Interviewer: The target is cytidine deaminase from Flavobacteriales and the binder is a nanobody, each numbered straight along its chain.

Target: MKKKEINLKFSQGILSEIDQCDQELVNNAIASLKDAYAPYSGFQVGASILLENGEIINGSNQENVAYPSGLCAERVAIFYASSNYPNIRIVKMAISVQAVDFNINDVISPCGACRQVMAEYEENQNHPIQIILHSPNNDILIVDRVQDLLPFMFKSPHLKKH

Starting binder: QVQLVESGGGLVQAGGSLRLSCAASESIPDILSMGWFRQAPGPEREFVATIYTDESYRYYRNSVKGRFTISRDNAKNTVYLQMNNMKPEDTAVYYCAASNRLTSDKPERYDYWGQGTQVTVSS

Computed backbone of the complex, before any changes:
Amino acid sequence: MKKKEINLKFSQGILSEIDQCDQELVNNAIASLKDAYAPYSGFQVGASILLENGEIINGSNQENVAYPSGLCAERVAIFYASSNYPNIRIVKMAISVQAVDFNINDVISPCGACRQVMAEYEENQNHPIQIILHSPNNDILIVDRVQDLLPFMFKSPHLKKH
Amino acid sequence: QVQLVESGGGLVQAGGSLRLSCAASESIPDILSMGWFRQAPGPEREFVATIYTDESYRYYRNSVKGRFTISRDNAKNTVYLQMNNMKPEDTAVYYCAASNRLTSDKPERYDYWGQGTQVTVSS
Repeated sequence: MKKKEINLKFSQGILSEIDQCDQELVNNAIASLKDAYAPYSGFQVGASILLENGEIINGSNQENVAYPSGLCAERVAIFYASSNYPNIRIVKMAISVQAVDFNINDVISPCGACRQVMAEYEENQNHPIQIILHSPNNDILIVDRVQDLLPFMFKSPHLKKH
Repeated sequence: QVQLVESGGGLVQAGGSLRLSCAASESIPDILSMGWFRQAPGPEREFVATIYTDESYRYYRNSVKGRFTISRDNAKNTVYLQMNNMKPEDTAVYYCAASNRLTSDKPERYDYWGQGTQVTVSS
């Protein structure tokens, strides 16, 4: 068995310390929190995508009484971006969170399903998507690509038939 | 050691144009961002523009937006700053910078710096 390593690079800090273009994107994600439909969990997520052409696409989580029918903010934003701008690469995504019933003290990462969706689109565009994670106390975590959140993504060339 | 070398500075009249170039002395591995900063009399370097090295993203200081254009020549490891409709307040020493991170306007996030080139805009 050969031992191998993957090195993950990330930045950590507070909102005021990051680049102004990234602060603007985070503020768009925060503004999207109010549009979340979260009557079942009270957990609100806002997402904001910057496209290569300068367009900004926002999303918020949309829950459903049949929980598997719900959609996270990241998927709302990325599916809209892909449907409406199919040939434009995604440069960055900011994600912010808020909870009705408890205080969030740490940065919250995307769930595994949302990581797989984001990883598919990063792979397809052959260009990294920078991910900026924001918490209510203005803590920030930045990774330079989705693959750093999901280094062994589900993929197979044989499954992509078309 | 990698060095960034700026060129193209000089004297220009208000409303005129200059093009700055920044060449790396050798290939810089893992460089993801290149940009321009400037320093007028005073303690701080002011952000001007940045470009991701794959050209997917450009970001500009608001006061130069629409007047300045940053670009890159992948074949020559060279970054350019086209400065049009120049104003006296653009007078400064312009520094080229490079980072191994995807970044824009925070000078502390840049790892490599050039020596600077003087740009003077006369009224």

Designer: Everything here is computed, not measured: models generate the interfaces, and the effects on binding are predicted by scoring them.

Interviewer: The first step combines Y52P, D105G and R109L. Where do they sit?

Designer: Y52 is in CDR2, while D105 and R109 are in CDR3. The model finds no reliable placement for the starting binder, so no contacts can be assigned to these residues. Against this parent, Y52P/D105G/R109L is expected to be a weaker binder, and the parent stays. The variant has no dependable pose either, so the contacts cannot explain the loss.

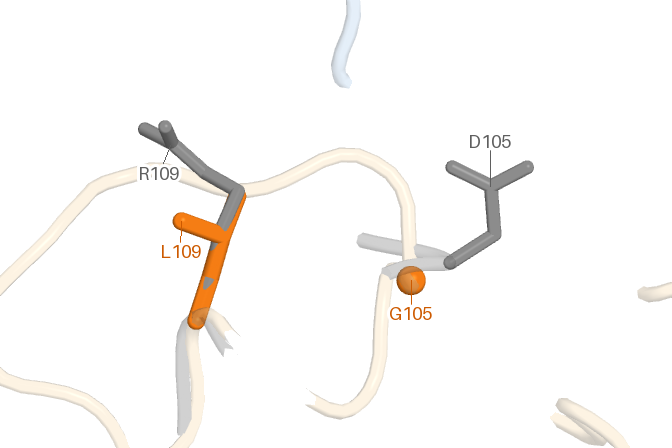
Close-up of D105G and R109L, old side chains gray and new ones orange (target residues are blue where drawn), with the old binder laid onto the new pose and no target residue close enough to show. Each close-up shows one of several predicted models, with close polar atoms joined by dashes; the text follows the consensus of the predictions, so the two can differ.

Interviewer: Next is a single mutation, E55V. What changes chemically?

Designer: A negatively charged CDR2 side chain becomes a small, branched, nonpolar one. E55 has no trustworthy contacts to list in the parent. The calculation strongly favors E55V, a large predicted gain, and it becomes the parent. The binder now has a confident pose, with V55 resting against the target's E52 and H127. A likely reason is that valine removes a negative charge that would sit near the acidic E52.

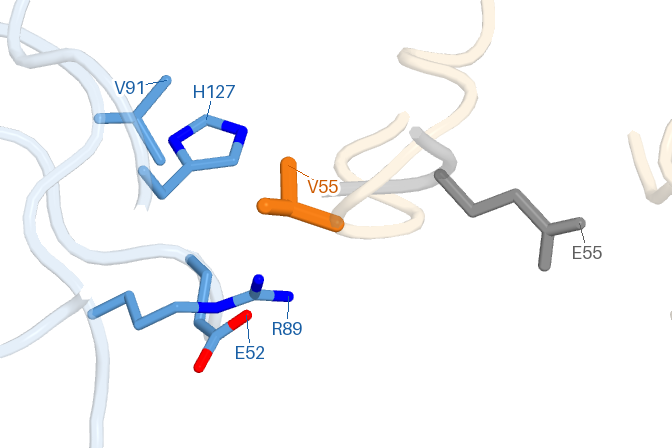
Close-up of E55V with the target's E52, R89, V91 and H127.

Interviewer: With V55 in the parent, the next step is D54T/L102V/D105F. What do the old residues do?

Designer: In CDR2, D54 makes a backbone hydrogen bond to the target's R89. In CDR3, L102 lies against K92, and D105 sits on D19 and Q20. D105 also hydrogen-bonds to D19 through its own backbone and to the backbone of Q20 through its side chain, despite having the same charge as D19. The triple mutant is a far weaker binder by prediction, so the parent is kept. The confident pose disappears. One inference is that phenylalanine cannot replace aspartate's polar side-chain bond, but the three mutations are not separated.

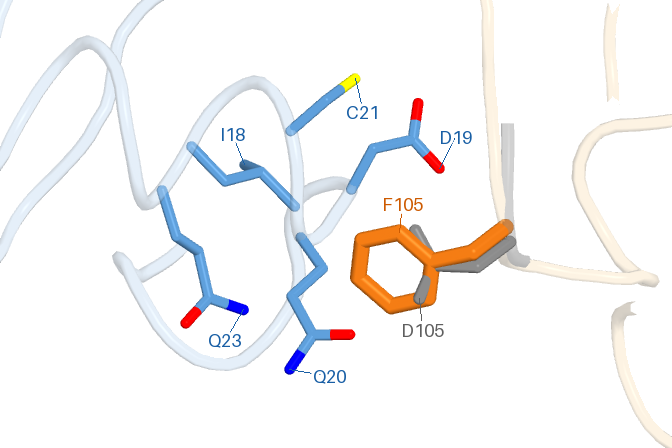
Close-up of D105F, laid onto the earlier design's pose, with the target's I18, D19, Q20, C21 and Q23.

Interviewer: Then Y52H, Y59N and D105I are tried together. What is at stake?

Designer: Both tyrosines are in CDR2. Y52 covers the target's V91 and K92 and hydrogen-bonds to K92; Y59 lies on Q20 and C21 and hydrogen-bonds to E24. D105 has the D19 and Q20 contacts just described. This combination is heavily disfavored by the calculation, and the parent remains. No reliable interface survives. The step removes two large aromatic side chains and a charged one, which plausibly costs both packing and polar contacts, though the shares are unknown.

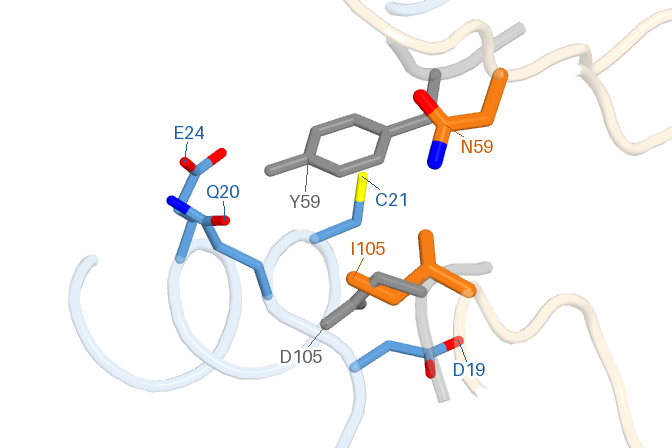
Close-up of D105I and Y59N with the target's D19, Q20, C21 and E24.

Interviewer: The next step is Y57F/T103Y/K106L. What do those positions touch?

Designer: Y57, in CDR2, packs against the target's L50 and G54. T103, in CDR3, hydrogen-bonds to D19. Its neighbor K106 lies on I18 and D19 and adds a backbone hydrogen bond to D19. A large loss is predicted, so nothing carries forward. F57 still packs, now on L50 and E52, and L106 stays on I18 and D19 without its backbone bond. Y103 has only a marginal contact with D19. Even a new salt bridge from the binder's R101 to the target's D144 does not rescue the design. Losing threonine's small polar contact may contribute.

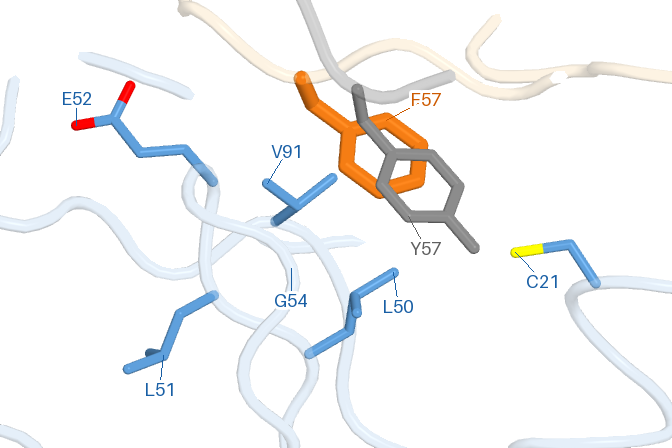
Close-up of Y57F with the target's C21, L50, L51, E52, G54 and V91.

Interviewer: D105Q and K106S come next. Is that a way to relieve the charge beside D19?

Designer: It does remove D105's negative charge, and it replaces K106's long, positive side chain with a short polar one. The old contacts are those already given for both positions. The pair is expected to bind much more weakly than the parent, which stays in place. Yet Q105 keeps its contacts with D19 and Q20, and S106 gains a side-chain hydrogen bond to D19 while losing its packing on I18. The listed contacts do not account for so large a loss.

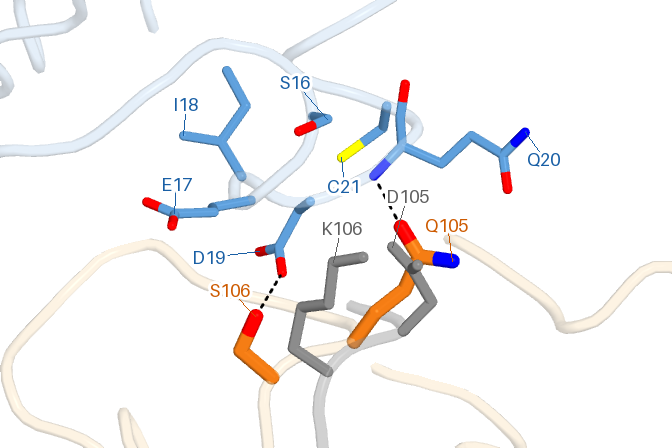
Close-up of D105Q and K106S with the target's S16, E17, I18, D19, Q20 and C21.

Interviewer: The following step is T53I/D54G. What does each old residue contribute?

Designer: T53 has no steady contact with the target, and D54 contributes its backbone hydrogen bond to R89. Both are in CDR2, beside V55. The double mutant is favored by the calculation, a plain gain, and becomes the parent. I53 now makes a backbone hydrogen bond to the target's H127, G54 keeps the bond to R89, and V55 also reaches R89. Because the contact at 54 runs through the backbone, it can plausibly survive without a side chain. The credit belongs to the pair.

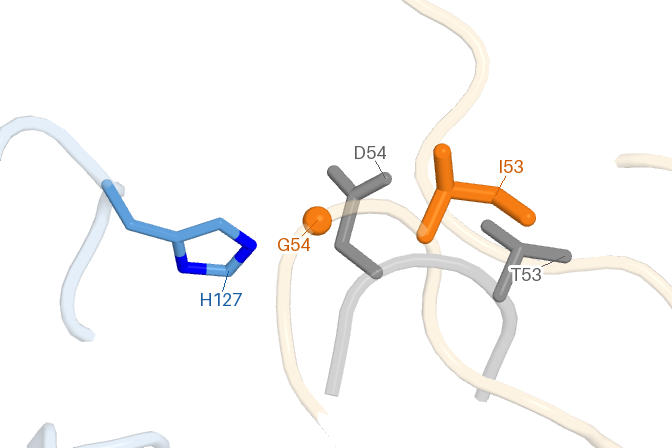
Close-up of D54G and T53I with the target's H127.

Interviewer: On that new parent, N100Q and K106V are introduced. What should a reader weigh?

Designer: Both are in CDR3. N100 has no steady target contact, and glutamine only lengthens it. K106 packs on I18 and D19 and makes a backbone hydrogen bond to D19; valine removes its charge and much of its length. The prediction hardly moves: the variant ranks about level with the parent, which is kept. V106 preserves every contact listed for K106, and Q100 still finds no partner. The lysine's charge therefore seems dispensable here, unless the two mutations offset each other.

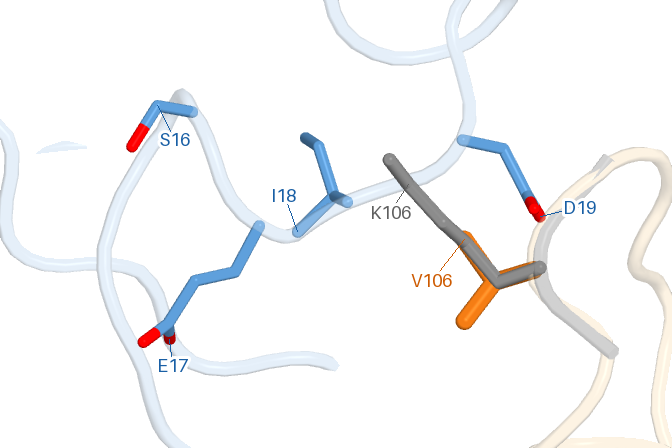
Close-up of K106V with the target's S16, E17, I18 and D19.

Interviewer: Now D105H, on its own. What does that test?

Designer: It isolates the CDR3 aspartate that sits close to the target's D19 and hydrogen-bonds to the backbone of Q20. Histidine is larger and aromatic, and it removes the negative charge. This one mutation brings a large predicted loss, and the parent keeps D105. Surprisingly, H105 retains the old contacts and even gains a side-chain hydrogen bond to D19. The contacts do not explain the result, but here the loss belongs to position 105 alone.

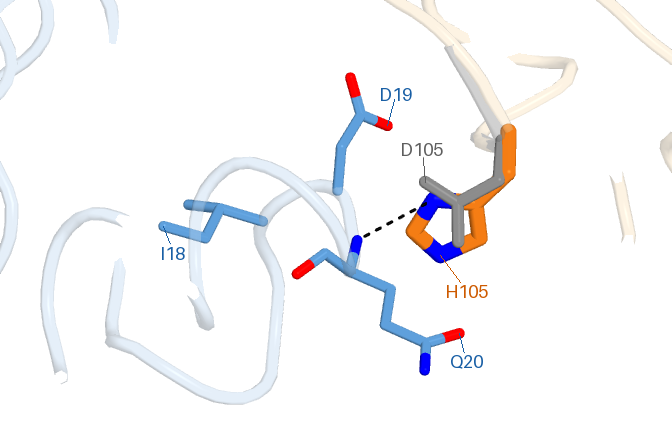
Close-up of D105H with the target's I18, D19 and Q20.

Interviewer: The next combination is Y57F/R101T/K106V. What are the old contacts?

Designer: Y57 packs on the target's L50, E52 and G54. R101, in CDR3, rests against D144. K106 holds its place on I18 and D19. The triple mutant is expected to be a stronger binder, by a plain margin, and replaces the parent. F57 and V106 reproduce the contacts of the residues they replace, while T101 now hydrogen-bonds to Q130 and D144. A short polar side chain may suit that spot better than a long charged one, though the gain is shared among all three mutations.

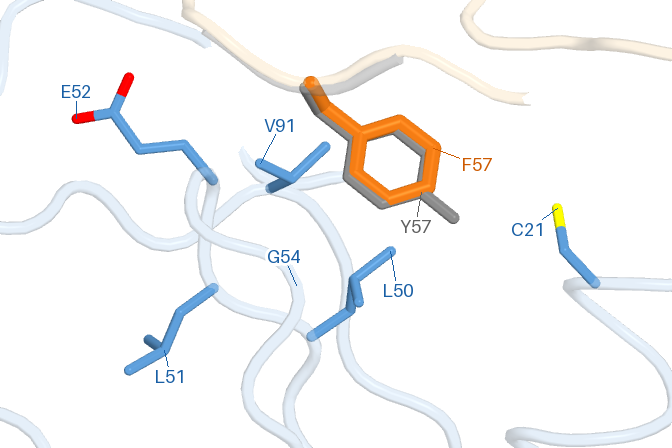
Close-up of Y57F with the target's C21, L50, L51, E52, G54 and V91.

Interviewer: V55E and T103Y are then made together. What would they disturb?

Designer: V55 now packs on the target's E52, R89 and H127, and T103 hydrogen-bonds to D19. V55E returns the starting residue to that position. The pair is predicted to be far weaker, so the parent stands. Neither new residue has a dependable contact, because the confident pose is gone. Glutamate again puts negative charge near E52, which is a plausible cost, but T103Y may share the blame.

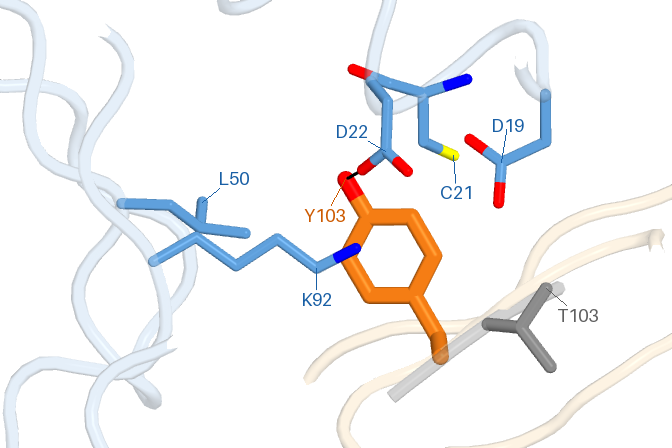
Close-up of T103Y with the target's D19, C21, D22, L50 and K92.

Interviewer: Y52R/S104N follows. What do Y52 and S104 do in the parent?

Designer: Y52 lies over V91 and K92 and hydrogen-bonds to K92. S104, in CDR3, makes a backbone hydrogen bond to D19. The calculation disfavors this pair by a wide margin, and neither mutation is kept. The modelled interface is no longer reliable. Arginine lacks tyrosine's aromatic ring and would bring positive charge toward the positively charged K92, which could hurt. S104N is not tested separately.

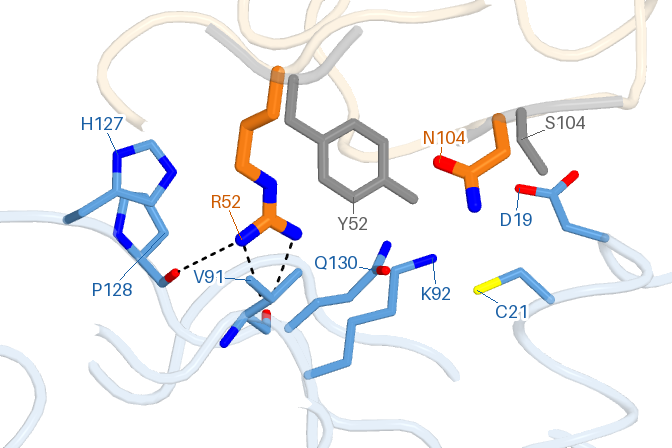
Close-up of Y52R and S104N with the target's D19, C21, V91, K92, H127, P128 and Q130.

Interviewer: What about V55I, S104D and D105M in one step?

Designer: V55I is a conservative change, adding a little nonpolar bulk where valine meets E52, R89 and H127. S104D and D105M move the acid by one position: S104 has its backbone bond to D19, while D105 contacts D19 and the backbone of Q20. The result is a large predicted loss, and the parent is retained. I55 keeps valine's contacts and adds V91. D104 bonds to the backbones of Q20 and C21 but also sits near D19, and S56 loses its side-chain hydrogen bonds to E52. The loss of D105 is a reasonable suspect, since replacing it alone was costly.

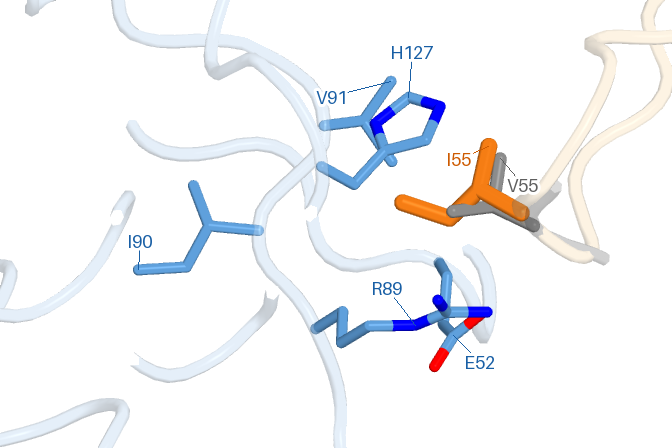
Close-up of V55I with the target's E52, R89, I90, V91 and H127.

Interviewer: Another CDR2 step is Y52T/S56R/Y59P. What do these residues hold?

Designer: Y52 covers V91 and K92 and bonds to K92. S56 hydrogen-bonds to E52 through both its backbone and its side chain, and Y59 lies on C21. The triple mutant is expected to be a much weaker binder, leaving the parent unchanged. The pose loses its reliability. Two aromatic side chains vanish at once, so lost packing is a fair guess, with the part played by S56R unresolved.

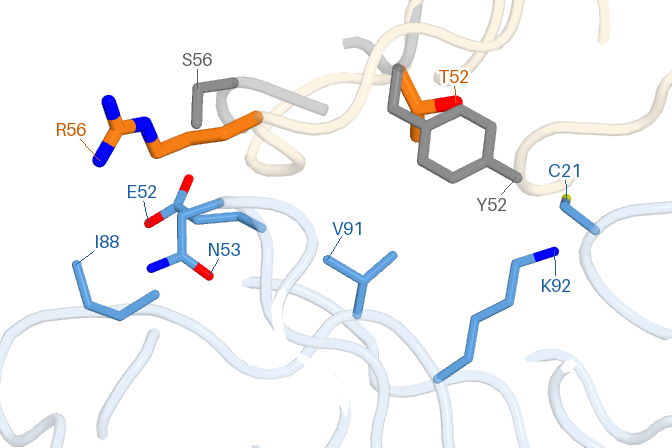
Close-up of S56R and Y52T, laid onto the earlier design's pose, with the target's C21, E52, N53, I88, V91 and K92.

Interviewer: Then G54D and V55A are paired. How do they differ from the parent?

Designer: G54D restores the starting acid beside V55, whose backbone neighbor G54 bonds to R89. V55A trims the nonpolar side chain touching E52, R89 and H127. The prediction falls sharply, and both mutations are dropped. The binder shifts on the target: D54 only grazes H127 and P128, A55 has no steady contact, and I53 loses its bond to H127. Alanine may be too small to fill valine's place, though G54D could also drive the shift.

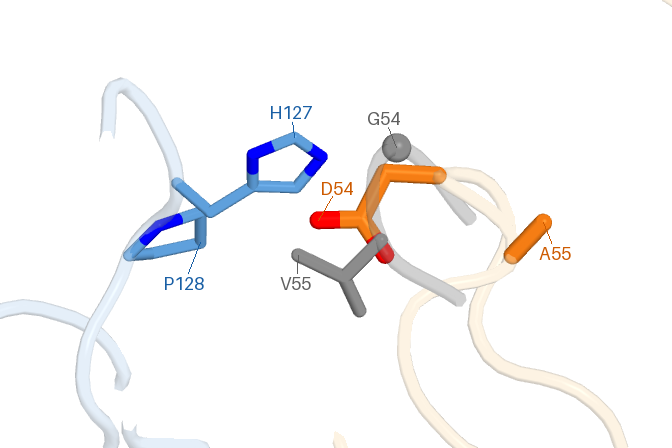
Close-up of V55A and G54D, with the old binder laid onto the new pose, and the target's H127 and P128.

Interviewer: The next step is V55E/F57Y/V106P. What does the parent have there?

Designer: V55 touches E52, R89 and H127; F57 packs on L50, E52 and G54; V106 lies on I18 and D19 with a backbone bond to D19. Together the mutations are strongly disfavored, and the parent survives. The pose stays confident, but E55 contacts only V91 and H127, Y57 no longer packs on E52, and P106 loses I18 and the backbone bond. Negative charge at 55 near E52 remains a plausible problem, not an isolated cause.

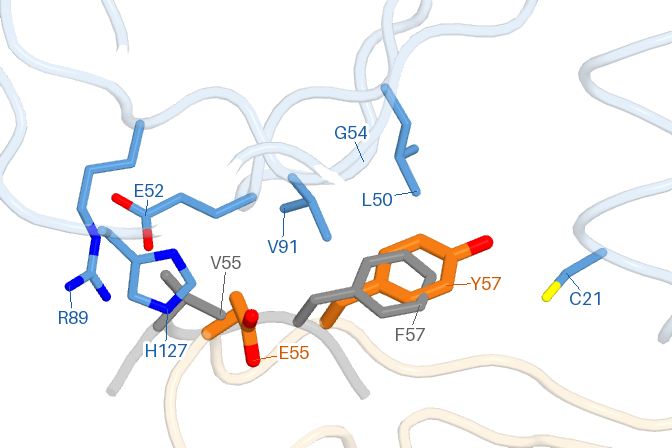
Close-up of F57Y and V55E with the target's C21, L50, E52, G54, R89, V91 and H127.

Interviewer: L32Y, Y52I and F57S come as a set. What do they replace?

Designer: L32, in CDR1, rests on P128. Y52 packs on V91 and K92 and bonds to K92, and F57 packs on L50, E52 and G54. The set carries a severe predicted penalty, so the parent is unchanged. No trustworthy contacts remain. Isoleucine cannot make tyrosine's side-chain hydrogen bond, and serine offers little of phenylalanine's nonpolar surface; either could matter.

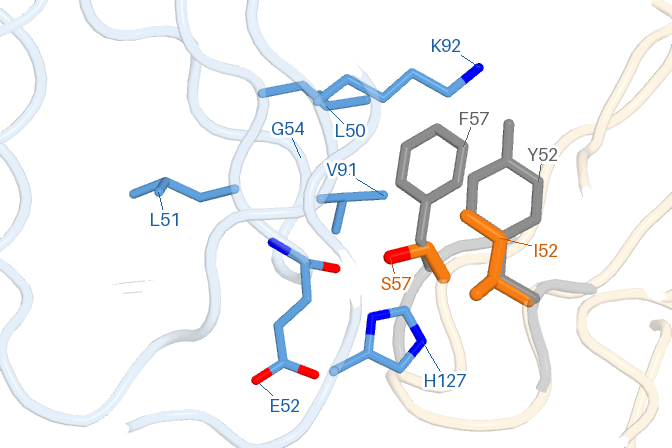
Close-up of F57S and Y52I, laid onto the earlier design's pose, with the target's L50, L51, E52, G54, V91, K92 and H127.

Interviewer: And T103H, alone?

Designer: T103 hydrogen-bonds to the target's D19, and histidine is a bulkier, aromatic replacement. T103H is expected to be a weaker binder, by a plain rather than large margin, and the parent keeps threonine. H103 makes only slight contact with D19. Nearby, T101 loses its hydrogen bonds to Q130 and D144, and V106 leaves I18. The larger side chain probably disturbs its neighbors as well as its own contact.

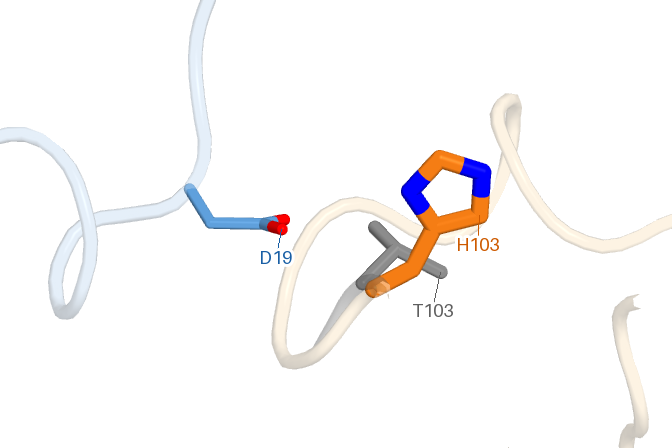
Close-up of T103H with the target's D19.

Interviewer: Which design stands at the end?

Designer: The Y57F/R101T/K106V design, which also carries E55V, T53I and D54G. It is predicted to be a far stronger binder than the starting one, though whether it really binds is unknown.

Final binder: QVQLVESGGGLVQAGGSLRLSCAASESIPDILSMGWFRQAPGPEREFVATIYIGVSFRYYRNSVKGRFTISRDNAKNTVYLQMNNMKPEDTAVYYCAASNTLTSDVPERYDYWGQGTQVTVSS

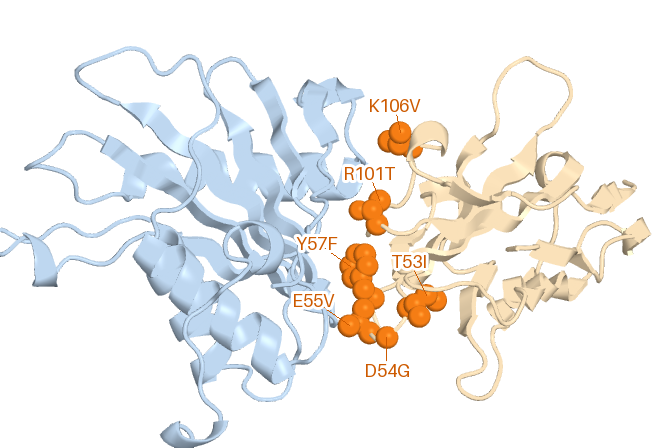
The whole final complex, with the target pale blue, the binder pale orange and the side chains that differ from the start shown as orange spheres.

Interviewer: So what does this target want from a binder?

Designer: The predictions favor a CDR2 that is mostly nonpolar and aromatic. Valine at 55 suits the patch formed by the target's E52, R89 and H127. Glutamate there is best avoided, while alanine and isoleucine appear only in losing combinations. Phenylalanine at 57 keeps the packing on L50, E52 and G54. Y52 is worth keeping over V91 and K92: every replacement loses, though never on its own. Isoleucine at 53 and glycine at 54 are favored as a pair.

In CDR3, the predictions favor small polar residues and one particular acid. D105 should stay: D105H alone is very costly, even though the contacts do not show why. T103 should stay small, since histidine alone is worse. Threonine at 101 fits beside Q130 and D144, and valine at 106 appears to be tolerated, whereas leucine, serine and proline there occur only in losing combinations. Y59, S56, L102, S104 and L32 also touch the target, so keeping them is the cautious choice, but none has been tested alone.